# Shaping a nanobody for the ribonuclease VapC

A lone proline sits in a loop beside a helical patch of alanines, leucines and arginines on the bacterial ribonuclease VapC. This is the site the nanobody faces.

Target sequence: MRRVFLDTNVLLCAALQPDPRSDAARALLARGGVISVQVLNEFTAVARRKLRRPWPEVGRALAAIRTLCPAPQPLTLAVHDAALGLAETLGYTIDDALILASALEAGCDTLLSQDLQDGQMIEGRLTIRNPFAAP

Starting nanobody: QVQLVESGGGLVQAGDSLRLSCAASGLTPSIAALGWFRQAPGREREFVASIKLRDGRTYGTDSVKGRFAISRDNAKNTMYLQMNSLKPEDTAVYYCAAVDFGPYGSFELYWGQGTQVTVSS

Backbone model:
């Protein structure tokens, strides 16, 4: 069964500001997908620091995300250790490596992300796809 | 306009069962999921269970898995939470919620007014 992990930028396209990719992002969330606590933390950080949204609005968005994508993957020591290995081996930032490690731990075969390298395969089993690739 | 009304709460003893109902009106095709949250005194409102409207898939958080079951009756536009083997730690106000992909650039999350569940030992 195919499992799809949603990176933080997909959630941001769906919420909190006008975005030409919003309809596509909302369709992805409506189908559901796997997220992690790292995704929730990054969403919160961007919403507060870059988008300057008040806490009540961020809280409502997070509750909606949790309702659509329940059971976020926890940030465990095992995920952290795997992320360090990915960061060192593949040159990703620790934050990006935590996303990748969580997707692998959850058994996803696809990670949807605008910001990571489209088409890259991780450990022979996780493929990164940009769902918003322009023609 | 989405309106959500909970019912079925009450005072019960540990081990008892309750069935909560959430009557929903004004649901539009843009509603993506329905869910239950709960808030115990002095704690943050927490997610309990959800049902996706696209495919009917359900999920219950770990603390209620195996004891609570969410379901939906499409003909009545009603969502249910069957709560079995209730424990004192389940004591809370239970809220139903609807997730709408609202106007351009926002999620909308609608809440009911809540129904109290109290579980005594």
């Amino acid at each position: 069964m195919r499992r799809v992990f949603l990176d933080t930028n997909v959630l941001l396209c769906a919420a909190l500001q006008p975005d030409p990719r919003s309809d596509a992002a909302r369709a992805l969330l409506a189908r559901g997908g796997v997220i992690s606590v790292q995704v929730l933390n990054e969403f919160t950080a961007v919403a507060r620091r870059k988008l300057r949204r008040p806490w009540p609005e961020v809280g409502r968005a997070l509750a909606a995300i949790r309702t659509l994508c329940p059971a976020p993957q926890p940030l465990t020591l095992a995920v952290h250790d795997a992320a360090l290995g990915l960061a060192e081996t593949l040159g990703y930032t620790i934050d990006d490596a935590l996303i990748l490690a969580s997707a692998l731990e959850a058994g996803c075969d696809t990670l949807l992300s605008q910001d990571l390298q489209d088409g890259q395969m991780i450990e022979g089993r996780l493929t990164i796809r940009n769902p918003f690739a322009a023609p | 306009q989405v309106q959500l009304v909970e019912s079925g709460g009450g005072l019960v003893q540990a081990g008892d069962s309750l069935r909560l109902s959430c009557a929903a009106s004004g649901l539009t095709p843009s509603i993506a999921a329905l869910g239950w949250f709960r808030q115990a005194p002095g704690r943050e409102r927490e997610f309990v269970a959800s049902i996706k409207l696209r495919d009917g898939r359900t999920y219950g958080t770990d603390s209620v898995k195996g004891r609570f079951a969410i379901s939906r009756d499409n003909a009545k536009n009603t969502m249910y939470l069957q709560m079995n083997s209730l424990k004192p730690e389940d004591t809370a106000v239970y809220y139903c919620a609807a997730v709408d992909f609202g106007p351009y650039g926002s999620f909308e999350l609608y809440w009911g007014q809540g129904t109290q569940v109290t579980v005594s030992s």

Structures and outcomes are computed, not measured, with each mutation's effect inferred from how a structure-predicting model rates the interface. Numbering runs sequentially along each chain rather than following an antibody scheme. All mutations are in the binder, and each trial builds on and is compared with the running best, initially the starting nanobody.

## Tyr59→Ser

Tyr59 in CDR2 rests on the target's Pro70 and Ala71. What happens with a small serine there?

Prediction: Binding is predicted to weaken. Serine still meets Pro70 but loses Ala71, probably because it covers less of this nonpolar loop than a ring does.

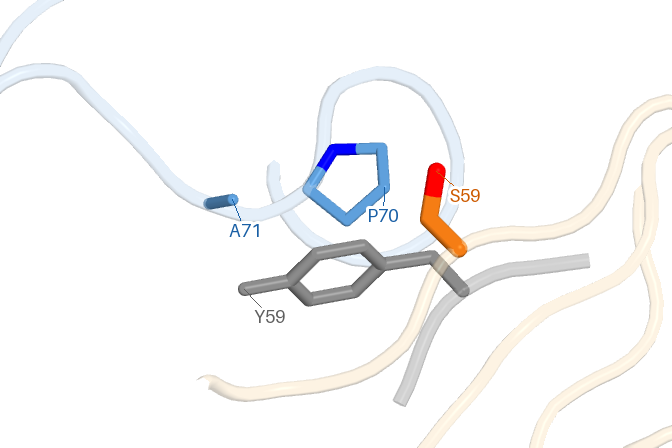
Tyr59→Ser beside the target's Pro70 and Ala71, with the old side chain gray, the new one orange and target residues blue. Each close-up shows one of several predicted models, with close polar atoms joined by dashes; the text follows the consensus of the predictions, so the two can differ.

## Phe107→Ala

Phe107 in CDR3 nestles among the target's Ala14, Ala15, Leu29, Ala61, Ala64 and Ile65. What does alanine do in its place?

Prediction: Predicted affinity falls sharply, and no reliable pose emerges. A methyl group presumably leaves this hydrophobic pocket largely empty.

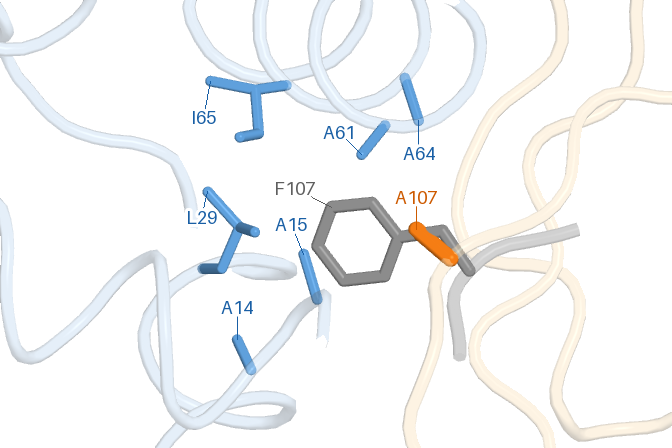
Phe107→Ala among the target's Ala14, Ala15, Leu29, Ala61, Ala64 and Ile65.

## Leu109→Arg

Leu109 in CDR3 grazes the target's Arg60, Ala63 and Ala64. How does arginine fare here?

Prediction: Predicted binding is far weaker, with no dependable placement of the nanobody. A long, positive side chain likely suits neither the alanines nor neighboring Arg60.

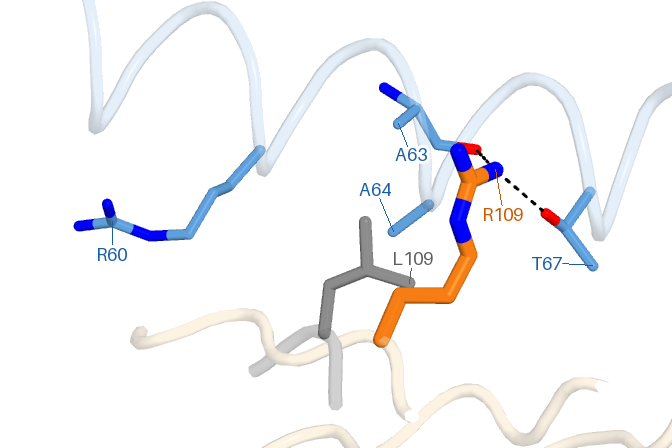
Leu109→Arg near the target's Arg60, Ala63, Ala64 and Thr67.

## Leu34→Met

Leu34 in CDR1 only brushes the target's Thr67. What follows from a switch to methionine?

Prediction: The mutation is predicted to be neutral and is not kept. Methionine, similarly hydrophobic, touches Thr67 just as lightly. Backbone hydrogen bonds from the binder's Gly102 to the target's Arg26 and from its Gly105 to the target's Gln17 disappear at no evident cost.

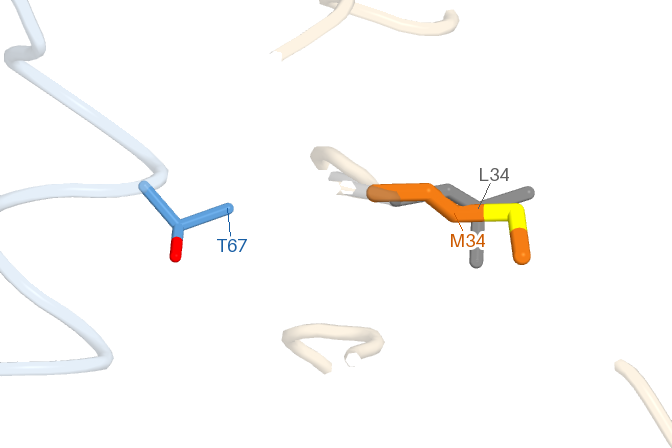
Leu34→Met next to the target's Thr67.

## Gly35→Pro

Gly35 in CDR1 also lies at the fringe of the target's Thr67. What does proline change?

Prediction: This is predicted to be strongly deleterious, leaving the pose uncertain. So faint a contact cannot explain that; proline may instead distort the nanobody's own strand.

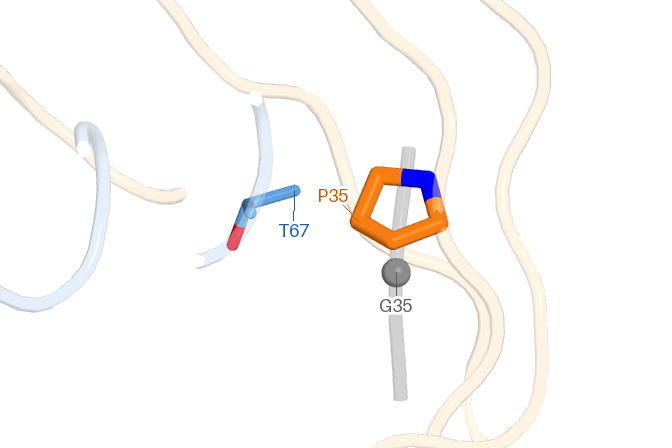
Gly35→Pro next to the target's Thr67.

## Tyr59→Lys, Ser106→Arg and Glu108→Asp

Tyr59 covers the target's Pro70 and Ala71. In CDR3, Ser106 skims the target's Leu16 and Arg26, while Glu108 has no steady partner. How do lysine, arginine and aspartate compare?

Prediction: Predicted affinity is about level, so the running best stands. Lys59 retains only Pro70, Arg106 makes a backbone hydrogen bond to Arg26, and Asp108 forms a salt bridge with the target's Arg60. Gains and losses may cancel.

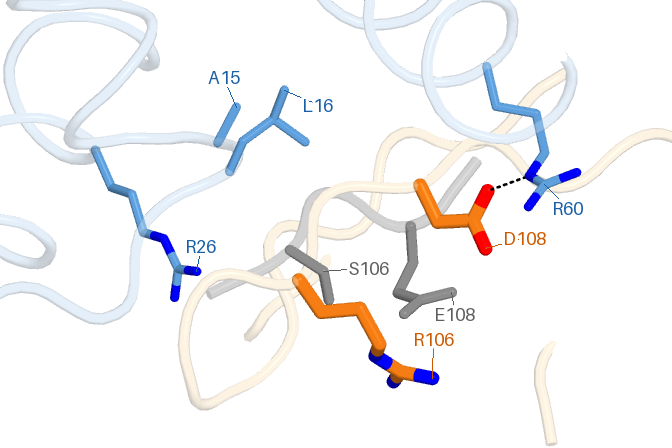
Ser106→Arg and Glu108→Asp with the target's Ala15, Leu16, Arg26 and Arg60.

## Val99→Arg, Tyr104→Leu and Phe107→Val

In CDR3, Val99 lies against the target's Ala64, Thr67 and Leu68, Tyr104 grazes its Pro18 and Arg26, and Phe107 occupies the pocket. What do these mutations do together?

Prediction: The variant is far inferior by the score and has no trustworthy pose. A buried charge at 99 and an underfilled pocket at 107 are plausible causes, though neither is isolated.

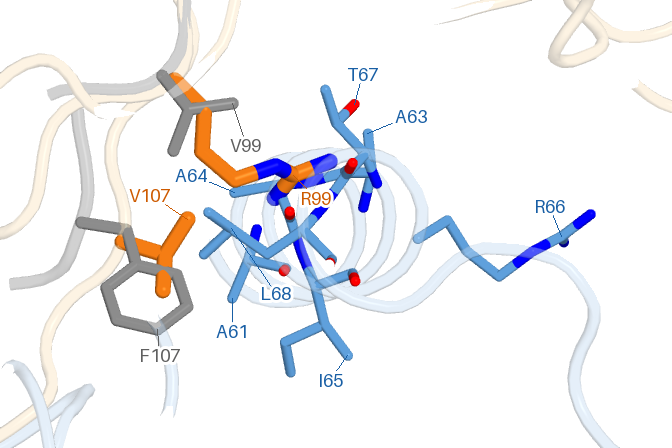
Phe107→Val and Val99→Arg, laid onto the earlier design's pose, by the target's Ala61 and Ala63 through Leu68.

## Lys52→Asn

Lys52 in CDR2 makes glancing contact with the target's Ala30, Gly32, Leu68 and Pro70. What does the shorter, uncharged asparagine do?

Prediction: It is predicted to strengthen binding, and the variant becomes the running best. Asn52 hydrogen-bonds to the backbone of Ala30. The binder's Ala32, Ala33 and Phe47 gain packing on the target's Ala30, Leu68 and Arg66, respectively, although the backbone bonds of its Gly102 and Gly105 go. A compact amide probably lets the surfaces settle closer.

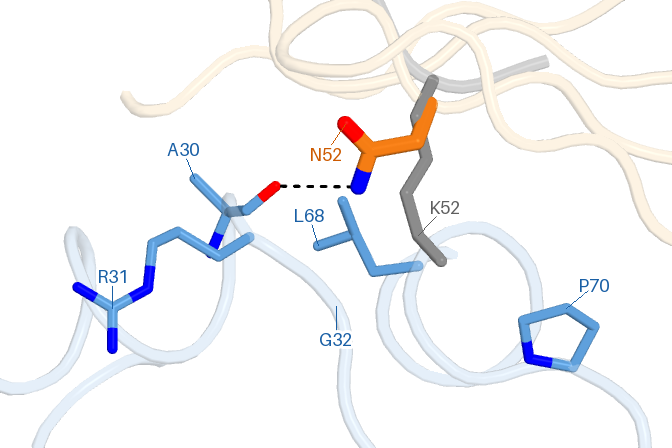
Lys52→Asn among the target's Ala30, Arg31, Gly32, Leu68 and Pro70.

## Ser50→Asn, Tyr59→Phe and Ser106→Tyr

Ser50 in CDR2 sits against the target's Thr67 and hydrogen-bonds to its backbone. Tyr59 now meets the target's Pro70, and Ser106 brushes its Ala15 and Arg26. What is the combined effect?

Prediction: Predicted affinity falls. Asn50 keeps the hydrogen bond but loses the packing, Phe59 covers Pro70 and Ala71, and Tyr106 only grazes Arg26. The binder's Phe47 also leaves the target's Arg66. A poorer fit at 50 is one possible cause.

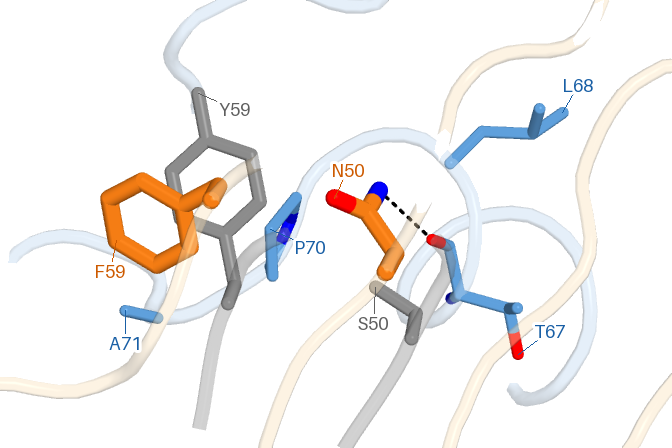
Ser50→Asn and Tyr59→Phe with the target's Thr67, Leu68, Pro70 and Ala71.

## Ala32→Lys, Asp100→Glu and Leu109→Ile

Ala32 in CDR1 touches the target's Ala30, Asp100 in CDR3 has no lasting contact, and Leu109 leans on the target's Arg60. How does this set perform?

Prediction: Predicted binding is stronger, and all three mutations join the running best. Lys32 stays on Ala30, Glu100 remains unpartnered, and Ile109 spreads over the target's Arg60, Ala63 and Ala64. The binder's Trp111 reaches Ala63, and its Gly102 regains the bond to the target's Arg26. Branched isoleucine may fit the helix better, but the credit cannot be divided.

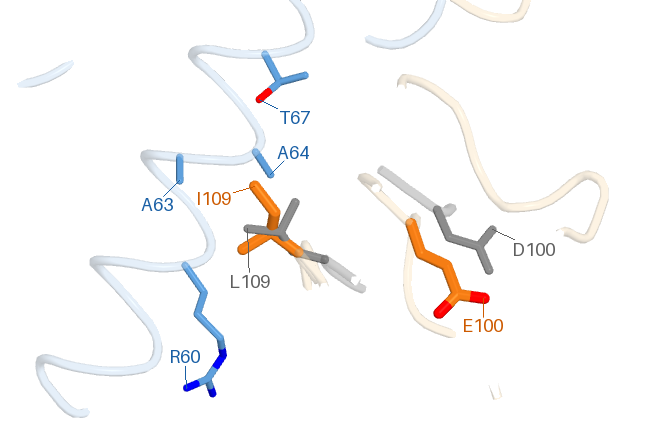
Leu109→Ile and Asp100→Glu with the target's Arg60, Ala63, Ala64 and Thr67.

## Tyr59→Asp, Phe101→Ile and Phe107→Tyr

Tyr59 covers the target's Pro70 and Ala71, Phe101 in CDR3 spans its Arg26, Leu29, Ala30 and Leu68, and Phe107 contacts its Leu29, Ala64 and Ile65. What happens when all three aromatics change?

Prediction: Predicted affinity drops steeply, and the pose is unresolved. A hydroxyl in the hydrophobic pocket, a charge against Pro70 or a changed shape at 101 could each contribute.

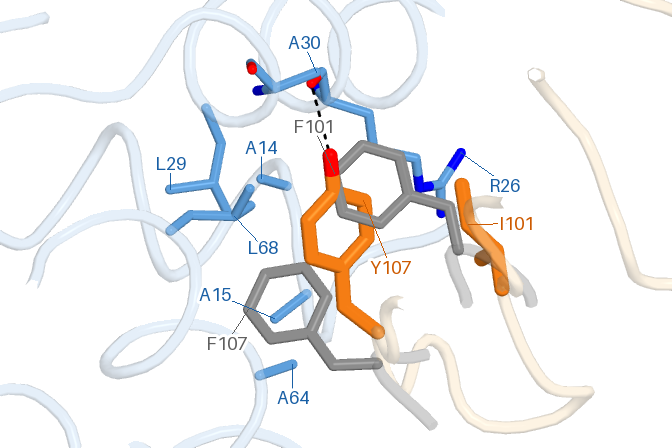
Phe107→Tyr and Phe101→Ile with the target's Ala14, Ala15, Arg26, Leu29, Ala30, Ala64 and Leu68.

## Lys32→Ala, Asn52→Ile and Asp55→Asn

Lys32 rests on the target's Ala30, Asn52 bonds to that residue's backbone, and Asp55 in CDR2 has no stable contact. What do alanine, isoleucine and asparagine bring?

Prediction: Together they are predicted to weaken binding greatly. Ala32 merely skims the target's Leu68, Ile52 lies against its Arg31 and Leu68, and Asn55 bonds to the Arg31 backbone. These contacts apparently cannot replace the grip on Ala30, whose backbone isoleucine's side chain cannot hydrogen-bond to.

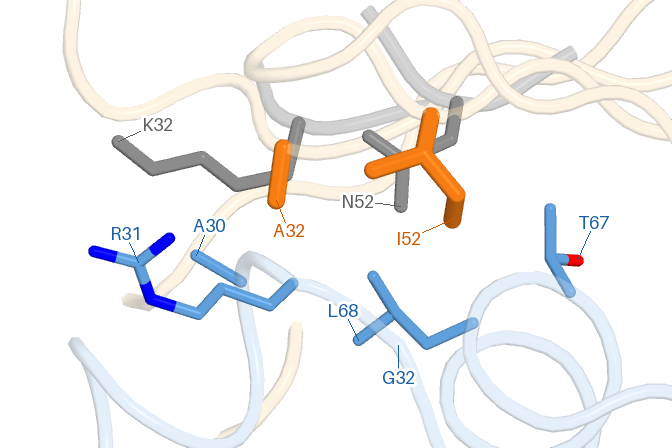
Asn52→Ile and Lys32→Ala with the target's Ala30, Arg31, Gly32, Thr67 and Leu68.

## Leu34→Met, Ser106→Pro and Glu108→Asp

Leu34, Ser106 and Glu108 only graze the target's Thr67, Arg26 and Ala64, respectively. What comes of changing these peripheral residues?

Prediction: The variant is superior by the score and becomes the running best. Met34 still brushes Thr67, Pro106 settles on the target's Ala15, and Asp108 pairs with its Arg60, while the binder's Gly102 loses its hydrogen bond. Proline may stiffen CDR3 and complement the salt bridge. It is not tested alone, but the other two mutations each appeared in neutral trials.

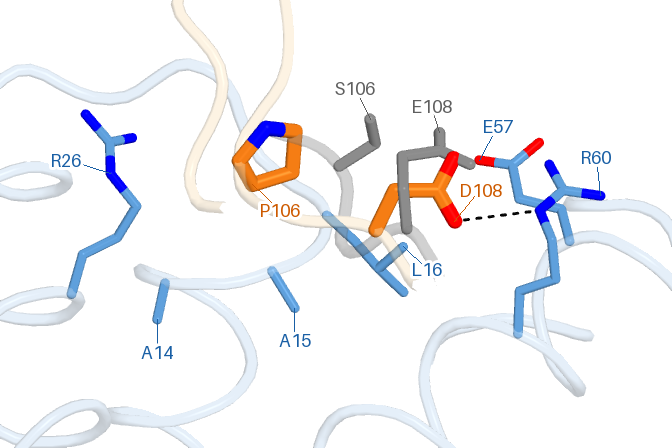
Ser106→Pro and Glu108→Asp with the target's Ala14, Ala15, Leu16, Arg26, Glu57 and Arg60.

## Gly105→Leu

Gly105 in CDR3 now lightly touches the target's Arg26. What does adding a leucine side chain do?

Prediction: Predicted binding is essentially unchanged, and glycine stays. Leu105 meets the target's Glu57. The binder's Phe107 trades the target's Ala15 and Ala64 for Leu11 and Phe43, and its Val99 loses the target's Leu68. The loop seems to shift without net gain.

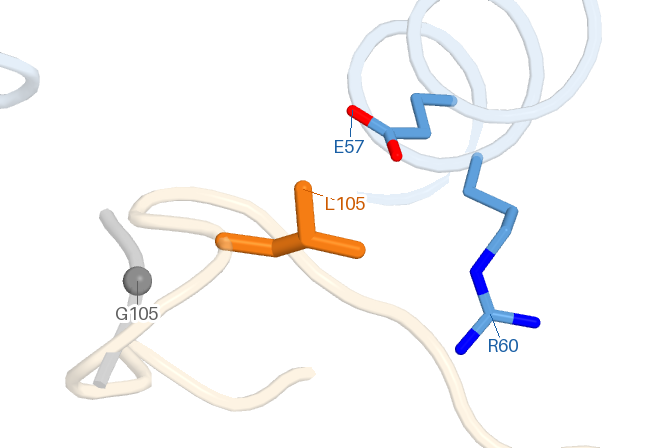
Gly105→Leu by the target's Glu57 and Arg60, with the old binder laid onto the new pose.

## Phe101→Leu

Phe101 lies across the target's Arg26, Leu29, Ala30 and Leu68. How does leucine compare?

Prediction: The swap is predicted to be neutral and is not carried forward. Leucine keeps all but Arg26, which instead bonds to the backbone of the binder's Gly102 and Gly105. Hydrophobic bulk seems to matter more here than the ring itself.

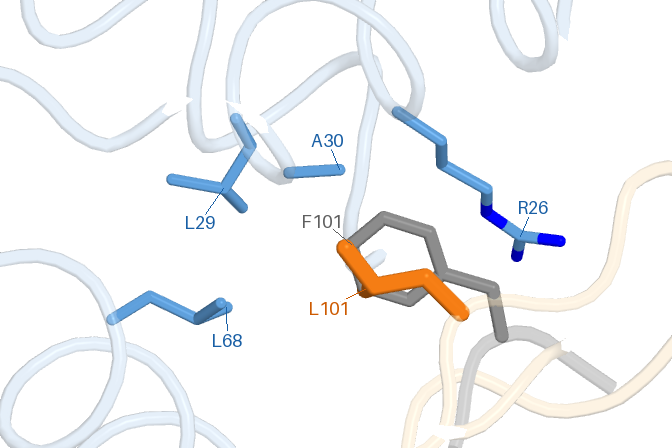
Phe101→Leu among the target's Arg26, Leu29, Ala30 and Leu68.

## Asn52→Val, Tyr59→Phe and Asp108→Arg

Asn52 bonds to the target's Ala30 backbone, Tyr59 covers its Pro70 and Ala71, and Asp108 pairs with its Arg60. What results from valine, phenylalanine and arginine?

Prediction: The set is predicted to be severely deleterious, with no convincing pose. Valine cannot make asparagine's hydrogen bond, and arginine probably repels Arg60, though their shares are unknown.

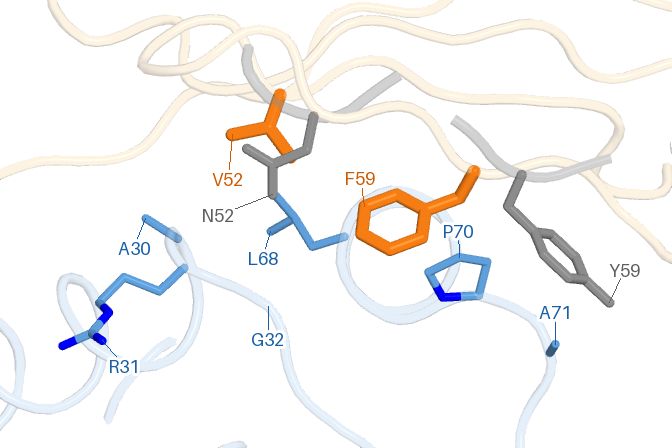
Tyr59→Phe and Asn52→Val with the target's Ala30, Arg31, Gly32, Leu68, Pro70 and Ala71.

## Ser50→His, Arg54→Thr and Phe101→Asp

Ser50 holds the target's Thr67, Arg54 in CDR2 lies along its Arg31, and Phe101 covers the patch around its Leu29 and Leu68. How do these replacements fare?

Prediction: Predicted binding is much weaker, and the complex has no settled pose. Histidine may crowd Thr67, threonine may fall short of Arg31, and aspartate would put charge on a hydrophobic surface.

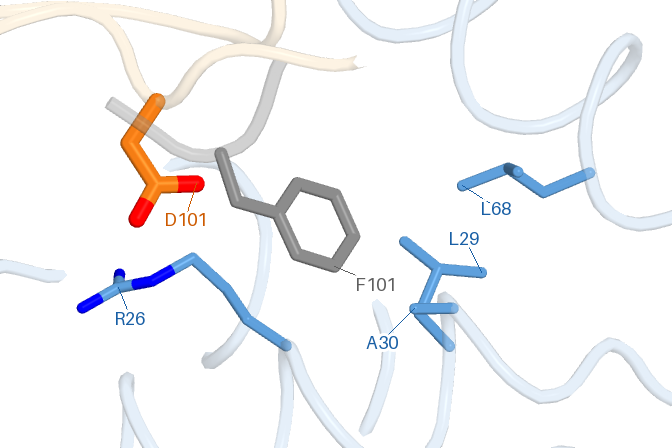
Phe101→Asp among the target's Arg26, Leu29, Ala30 and Leu68.

## The resulting design and what VapC wants

The overall best carries Ala32→Lys, Leu34→Met, Lys52→Asn, Asp100→Glu, Ser106→Pro, Glu108→Asp and Leu109→Ile. Its interface is confidently modelled, and its predicted binding is far stronger than the starting nanobody's.

Final sequence: QVQLVESGGGLVQAGDSLRLSCAASGLTPSIKAMGWFRQAPGREREFVASINLRDGRTYGTDSVKGRFAISRDNAKNTMYLQMNSLKPEDTAVYYCAAVEFGPYGPFDIYWGQGTQVTVSS

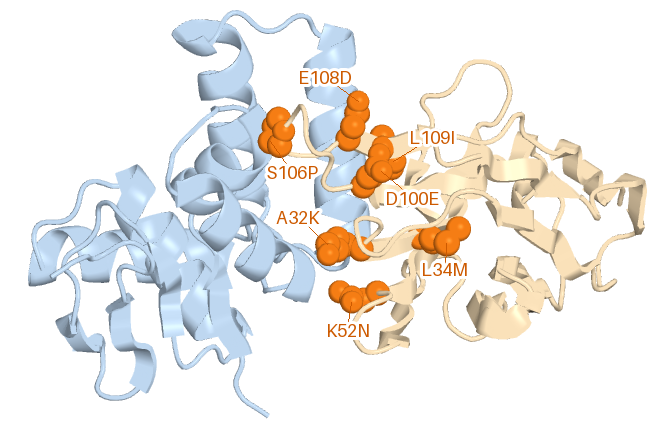
The final complex, with the target pale blue, the binder pale orange and side chains that differ from the start as orange spheres.

The predictions favor a hydrophobic center on the binder: phenylalanine at 107 in the pocket, phenylalanine or leucine at 101, and valine at 99 and isoleucine at 109 along the helix bearing the target's Ala64. Around it they favor compact polar residues that reach the target's backbone, Ser50 for Thr67 and Asn52 for Ala30, with Tyr59 over the target's Pro70 and Ala71. The binder's Pro106 and Asp108, facing the target's Ala15 and Arg60, are supported only in combination.

The predictions argue against shrinking the binder's Phe107, or placing serine at 59, proline at 35 or arginine at 109. Less certainly, since these changes come in groups, they disfavor charge at 99 or 101, a hydrophobic side chain at 52 and a positive one at 108.